# Stepwise substitutions in a minibinder against a peptidase U32 domain protein

The target was a bacterial peptidase family U32 C-terminal domain-containing protein.

Target sequence: MIMADKKVGKVSHYYNHLGVAIIEVKSPFSVGDTLKFVKHGTGEELFQQAISSIQEEHKQLEKAAKGQSVGVKVDKIVHEGVEVYKI

Starting binder: GIEVLDVAPRPGHIYFIELKNKRTKHLFGVQLKQTKEGIRVLANPESPGVTPAEAAIFIKRGKELVKELEAQQ

The two are predicted to dock like this:
Amino acid sequence: MIMADKKVGKVSHYYNHLGVAIIEVKSPFSVGDTLKFVKHGTGEELFQQAISSIQEEHKQLEKAAKGQSVGVKVDKIVHEGVEVYKI
Amino acid sequence: GIEVLDVAPRPGHIYFIELKNKRTKHLFGVQLKQTKEGIRVLANPESPGVTPAEAAIFIKRGKELVKELEAQQ
């Protein structure tokens, strides 16, 4: 019937010059997934983006796991608190 | 040298720091946490072309900055 998008995390920081959002991961997601970025509190969709890279420390990852803080390259500015869903 | 582009302190002794190597023009983000055991590196996104040696230089600069900021508090 109607399938709700799964919340995968929340943005904790945005590196303005790198164009990278740090996501605190609450549920797994992978390179190639489309993520939906949602304004905190209102549920307003800001944008969607297919994810081409996930970074943790000095490594490129294929998957982000619950409990990790990962860097994700994004095409638009995302503020701390933005909620992230997997479509 | 390493230029500090931005510093964002957060509750829990956490710091997000964005850095640039003026020589290579590479960018580096580092998420650091001051703990009793020392400064832990959590996340560190980087521009393409950053080598492990250059990443270590960025991390060292980030840790120096965190030590300075912690001493001011």

All structures and effects described here were computed from models of the binding interface, not measured.

## 1. L27N

The binder's L27, on its third strand, rested against target loop residues H17 and L18. Replacing it with asparagine was predicted to weaken binding, and the variant could not be placed reliably on the target. A small polar amide probably covered this loop less well than leucine. The starting design remained the parent.

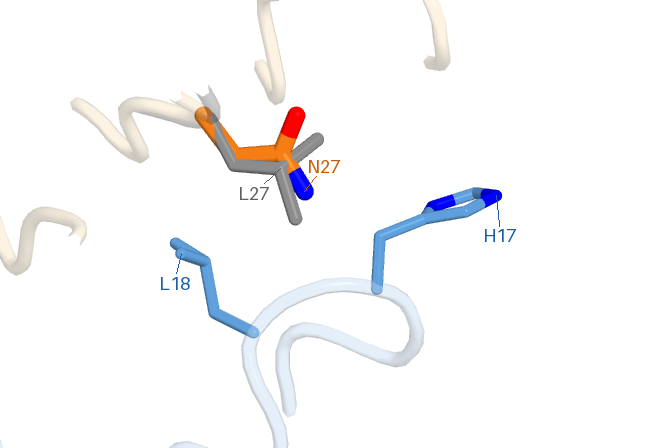
L27N beside target H17 and L18, with the old side chain in gray, the new one in orange and target residues in blue. Here and below, any dashes link polar atoms that lie close in one sampled model; the text counts only contacts that most of the models share.

## 2. L5K/R10K/P45Y

On the binder's first strand, L5 touched target H17 and R10 formed a salt bridge with target E80. P45, on the fourth strand, sat against the target's Y15, L18, V20 and I22. Together the substitutions were predicted to strengthen binding, and this became the parent.

K5 kept the H17 contact and K10 the salt bridge, while Y45 reached target Q55 and G71. The larger ring may have helped by covering new surface, though its contribution was not isolated.

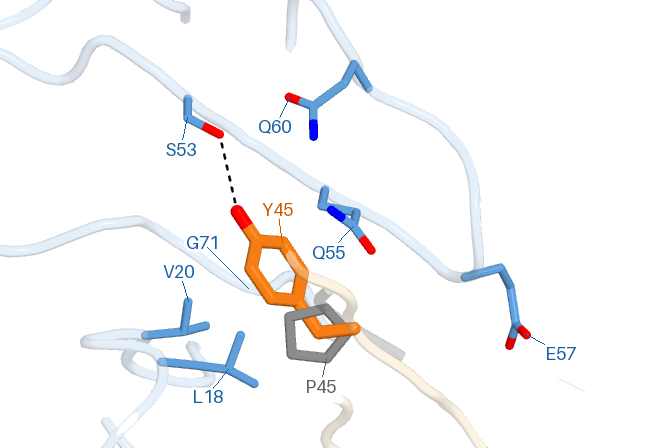
P45Y among target residues including L18, V20, Q55 and G71.

## 3. E46Q

Binder E46, on the fourth strand, lay against target H58 and hydrogen-bonded to target Q55 through its backbone. Glutamine left predicted binding about the same, so the parent stayed. Both contacts survived, suggesting that neither needed the negative charge.

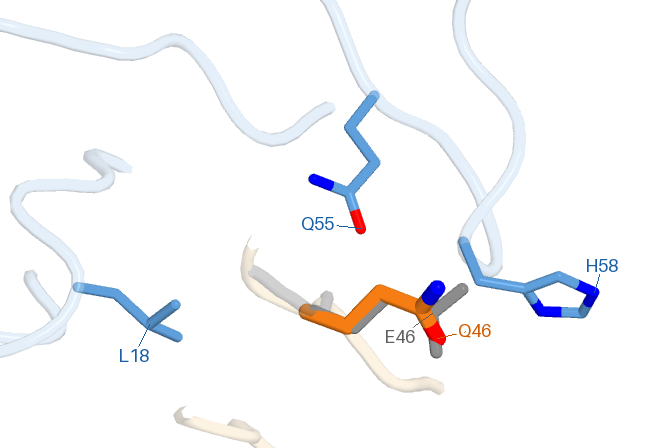
E46Q with target L18, Q55 and H58.

## 4. F28Y/E46Q

This step paired the same E46 substitution with one at binder F28, a third-strand residue that only grazed target L18. Predicted binding was essentially unchanged, and neither was kept. Q46 behaved as before, and Y28 stayed at the fringe, with no target partner for its hydroxyl.

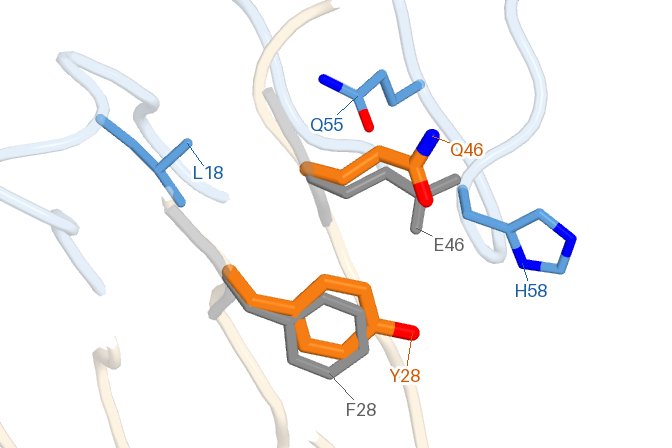
F28Y/E46Q near target L18, Q55 and H58.

## 5. E46V

Binder E46, still contacting target Q55 and H58, was next changed to valine. This was predicted to strengthen binding and was carried forward.

V46 made the same contacts, and binder N44 gained a backbone hydrogen bond with H58. That bond had also appeared with glutamine, so the contacts did not explain the gain. Valine's preference for strands may have contributed.

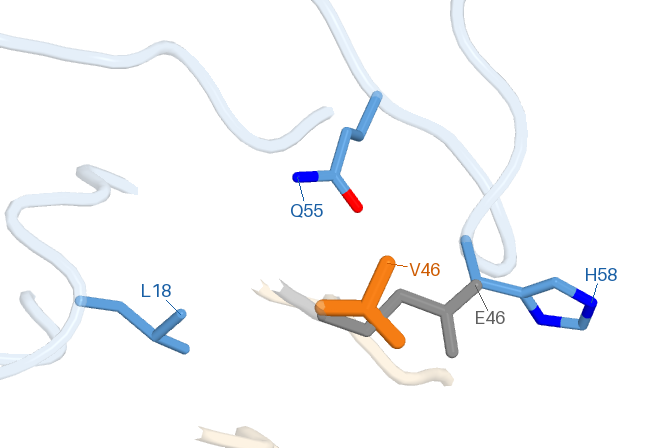
E46V beside target L18, Q55 and H58.

## 6. K5R/Y45K

Binder K5 touched target H17, and Y45 by now covered target Y15, I22, Q55 and G71. The pair of substitutions was predicted to weaken binding sharply and was dropped, with no dependable complex emerging. Putting a charged, flexible lysine on that largely nonpolar patch seemed the likelier cause, but K5R was not tested separately.

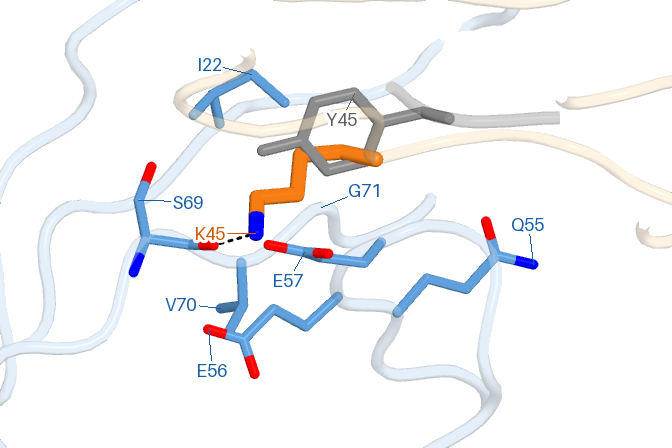
Y45K among target residues including I22, Q55 and G71.

## 7. L42K

The binder's L42, on the fourth strand, only brushed target E57. Lysine made no appreciable difference to predicted binding and was not retained. K42 stayed just as peripheral and formed no salt bridge, despite the opposite charge nearby.

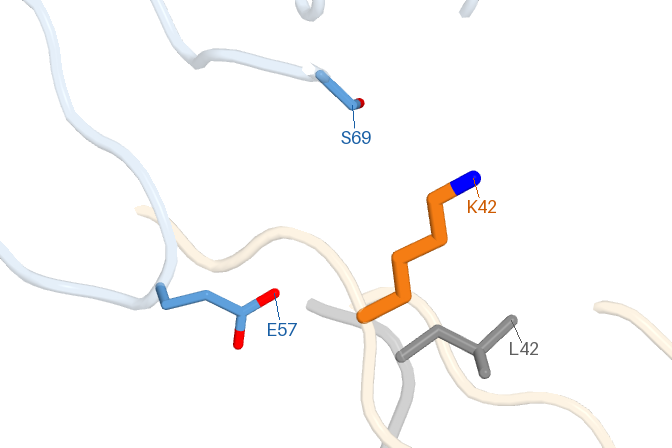
L42K near target E57 and S69.

## 8. I17P/G29K/A43V

These three binder strand residues had only marginal contacts: I17 with target Y15, G29 with Y15 and L18, and A43 with E57. Binding was predicted to weaken greatly, the binding mode became uncertain, and the parent stayed.

Proline could have disrupted the second strand by removing a backbone NH, and lysine may not have fitted where glycine had been. The individual effects could not be separated.

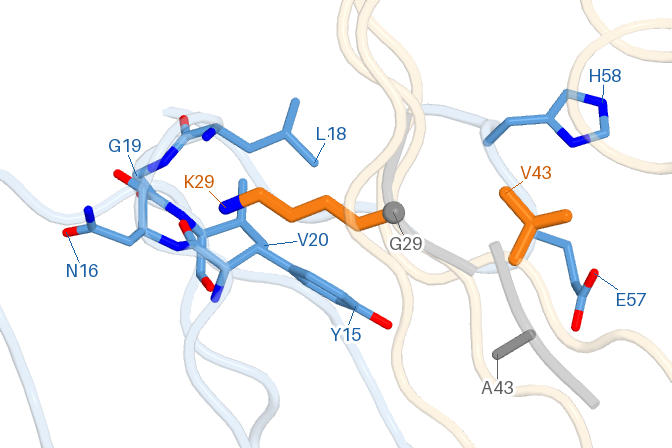
G29K and A43V laid onto the parent's pose, near target Y15, L18, E57 and H58.

## 9. E18F/N44R

Binder E18, on the second strand, touched target Y15 and H17 and hydrogen-bonded to the backbone of N16, H17 and L18, as well as to the H17 side chain. Binder N44 hydrogen-bonded to target E57 and H58. This variant was predicted to bind far more weakly and was discarded.

Its position on the target was unresolved. A carboxylate suits a loop's exposed backbone NH groups, and phenylalanine could not have replaced those bonds, although the bulky R44 may also have interfered.

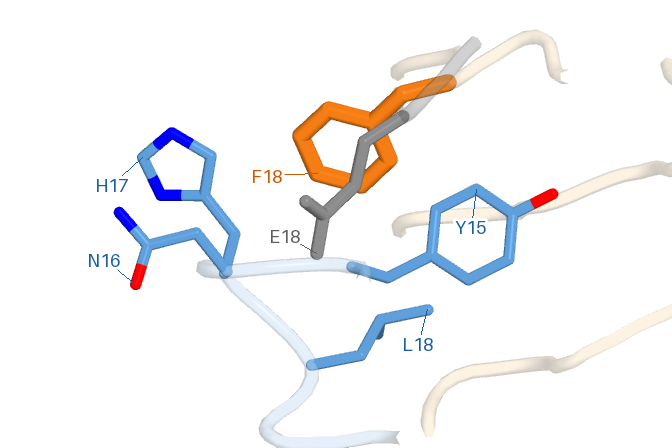
E18F at the target's Y15, N16, H17 and L18.

## 10. F16Y/V30D/L42R

Binder F16, on the second strand, lay against target H13 and Y15. V30, on the third, made a backbone hydrogen bond to Y15, and L42 skimmed target E57. The prediction was for much weaker binding with no trustworthy placement, so all three were dropped.

Since position 42 had tolerated lysine, the other two were more suspect. Aspartate, which is poorly suited to strands, may have unsettled the backbone bond.

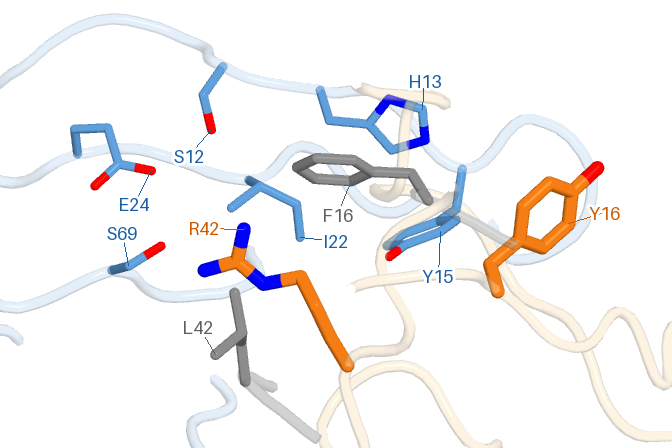
F16Y and L42R laid onto the parent's pose, near target H13, Y15, I22 and S69.

## 11. A43P/V46Q

Binder A43 hardly reached target E57, while V46 held the contacts with target Q55 and H58. Substituting both was predicted to strengthen binding greatly, giving a new parent.

P43 nestled against E57 and H58 and formed a backbone hydrogen bond with E57, and Q46 added a hydrogen bond to H58. Nearby, binder F28 met H58, L42 met E57, and N44 shifted to bond with target Y15. Proline may have fixed the backbone in a shape that suited this loop. Glutamine had offered no advantage earlier, but the two substitutions could have cooperated.

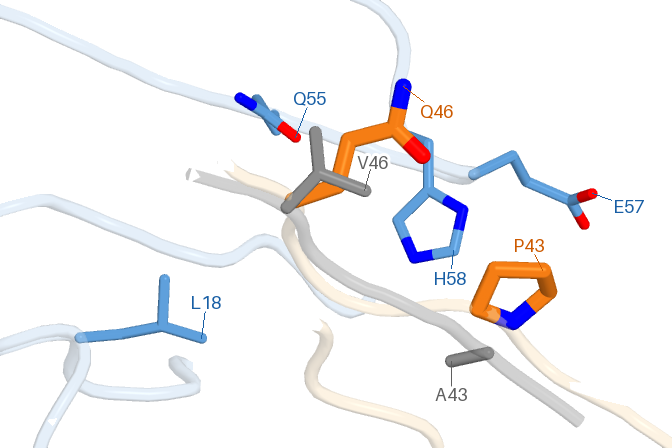
A43P/V46Q with target L18, Q55, E57 and H58.

## 12. E18F/N44S/S47I

Binder E18 still gripped the target's N16–L18 loop, N44 now sat against target Y15 and I22, and loop residue S47 grazed target L18. A large weakening of binding was predicted, without a credible docked structure, and the parent was retained. As in step 9, losing the E18 hydrogen bonds was a plausible cause, though N44 had again changed too.

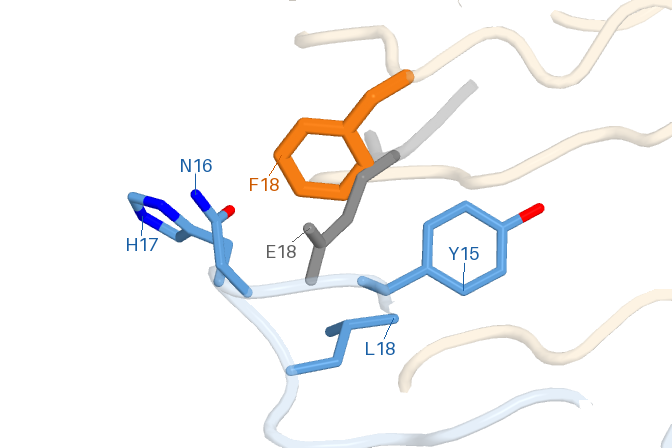
E18F beside target Y15, N16, H17 and L18.

## 13. Y45F

In this parent, binder Y45 contacted target L18, V20, Q55 and G71 and hydrogen-bonded to S53, with a backbone bond to H58. Removing its hydroxyl was predicted to weaken binding substantially, so tyrosine stayed.

F45 lay against target V20, I22, Q55, V70 and G71 but made neither hydrogen bond. Binder P43 also lost its backbone bond with E57. The hydroxyl probably held the ring, and with it the fourth strand, in position.

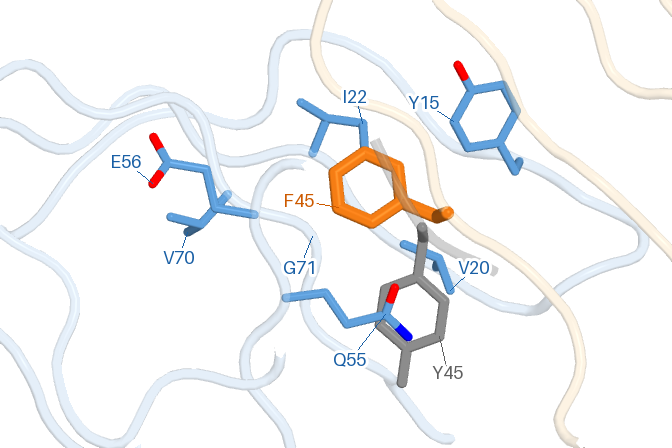
Y45F among target residues including V20, I22, Q55, V70 and G71.

## 14. L27S/F28Y/Y45F

Binder L27 covered target H17 and L18, F28 touched target H58, and Y45 was bonded to target S53. The combination was predicted to bind much more weakly and was not kept.

S27 touched only L18, and binder E18 lost a hydrogen bond to H17. Y28 gained one to H58, but F45 again lacked the S53 bond. Given step 13, Y45F could have accounted for much of the loss.

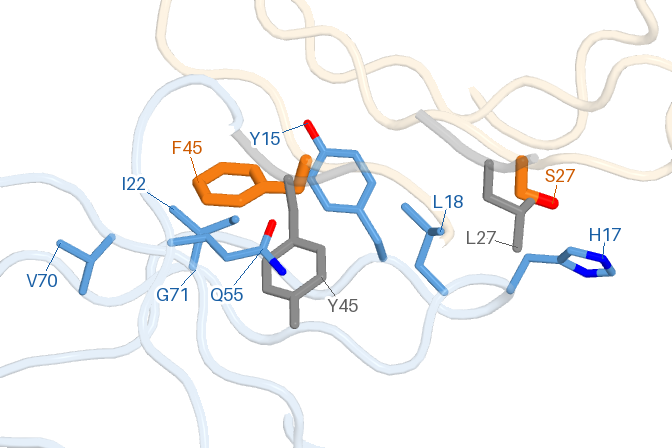
L27S and Y45F with target residues including H17, L18, I22 and Q55.

## 15. F28Y

Here binder F28, resting against target H58, was substituted alone. Tyrosine was predicted to strengthen binding and joined the parent.

Y28 kept the ring contact and hydrogen-bonded to H58, while binder Q46 gave up its own bond to that histidine. A55, on the binder's helix, also came into contact with H58. Unlike in step 4, position 28 was already touching H58, which probably let the hydroxyl find a partner.

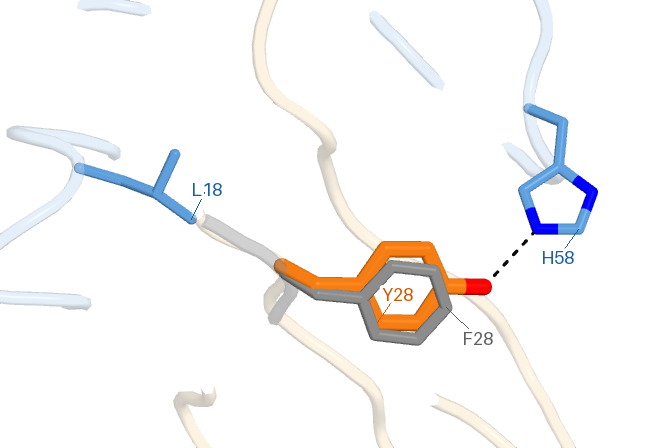
F28Y beside target L18 and H58.

## 16. N44H

Binder N44 hydrogen-bonded to target Y15 and fitted against Y15 and I22. With histidine, binding was predicted to weaken markedly, and asparagine was retained. H44 made the same contacts, so these did not explain the result. The larger, rigid ring may have fitted less comfortably.

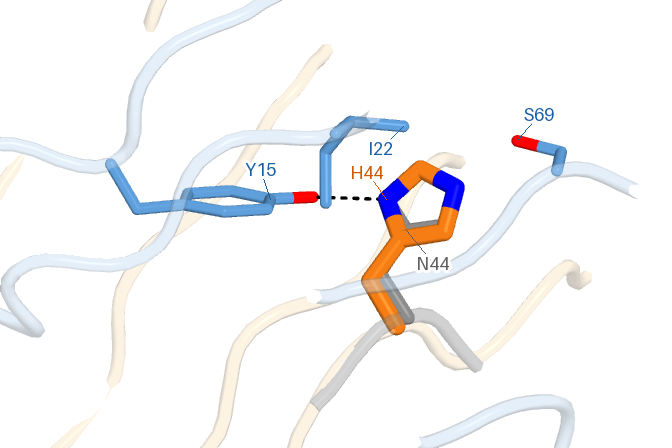
N44H with target Y15, I22 and S69.

## 17. I17V/Q31R

Binder I17 was at the edge of target Y15, and Q31, on the third strand, skirted target Y15 and S69. Predicted binding held roughly steady, as did the parent. Both new residues remained peripheral, with R31 approaching target E24 but forming no salt bridge.

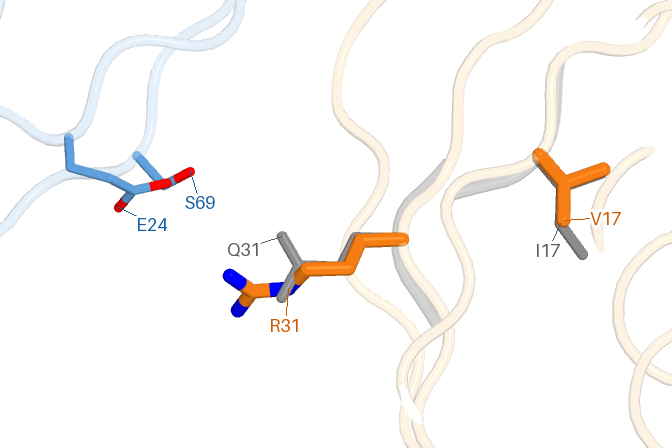
I17V/Q31R, with target E24 and S69 drawn.

## 18. E18Y/L27H

Binder E18 and L27 both engaged the target loop around H17 and L18, one mainly through hydrogen bonds and the other through nonpolar contact. Changing both was predicted to weaken binding severely, and the variant was set aside with its placement in doubt. Tyrosine probably could not reproduce the carboxylate's network, and L27H may have added to the loss.

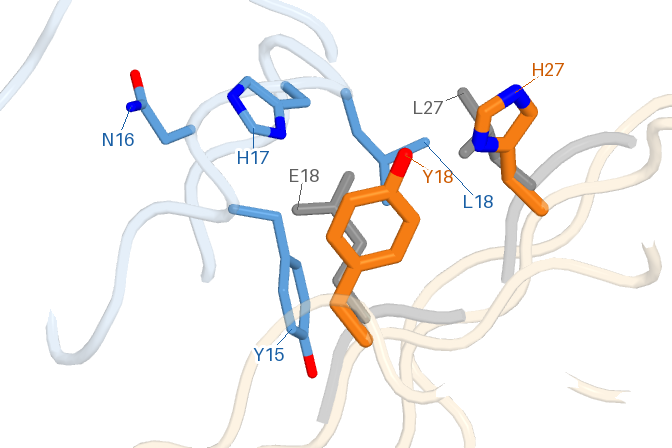
E18Y/L27H at target Y15, N16, H17 and L18.

## 19. G29I

Binder G29, on the third strand, made only faint contact with target Y15 and L18. Isoleucine was predicted to weaken binding drastically and was rejected, with no reliable complex obtained. Together with the G29K variant in step 8, this suggested there was little room for a side chain. A glycine with few contacts may be what allows two surfaces to meet.

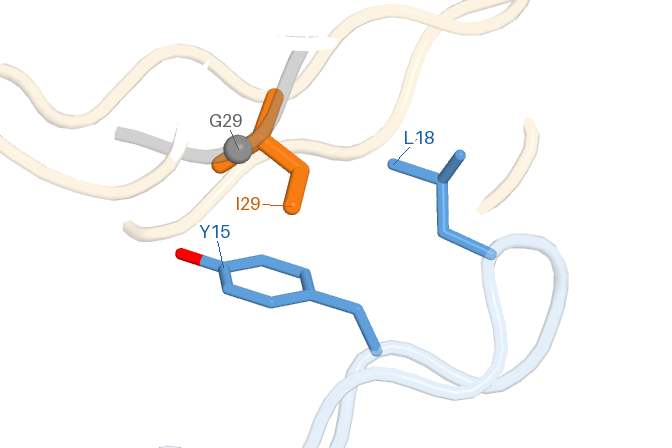
G29I beside target Y15 and L18.

## What the predictions favored

The best design came from step 15. It carried L5K/R10K/F28Y/A43P/P45Y/E46Q and was predicted to bind far more strongly than the start, with a confidently modelled interface.

Final binder: GIEVKDVAPKPGHIYFIELKNKRTKHLYGVQLKQTKEGIRVLPNYQSPGVTPAEAAIFIKRGKELVKELEAQQ

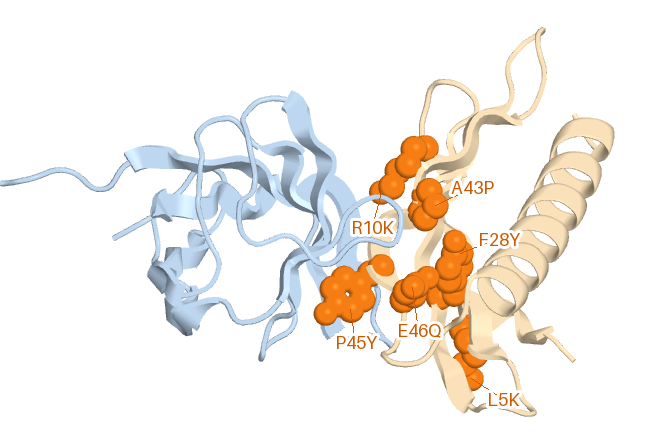
The final complex, with the target in pale blue, the binder in pale orange and side chains that differ from the start as orange spheres.

Around the target's Y15–L18 stretch, the predictions favored a binder glutamate at 18 to bond with the loop backbone, leucine at 27 for nonpolar cover, and glycine at 29. Binder F16 and the V30 backbone completed the contact with target Y15.

On the binder's fourth strand, they favored a compact asparagine at 44 and tyrosine at 45, its ring over target V20 and G71 and its hydroxyl at S53. The target's E57–H58 loop was best matched by proline at 43 together with glutamine at 46, and then by tyrosine at 28. Binder K10 preserved the salt bridge to target E80.

Positive charges at the binder's peripheral positions 31 and 42 brought no predicted gain. The changes to avoid were aromatic rings at 18, bulk at 29 or 44, small polar residues at 27, and loss of the hydroxyl at 45, though the evidence at 18 came only from combined substitutions.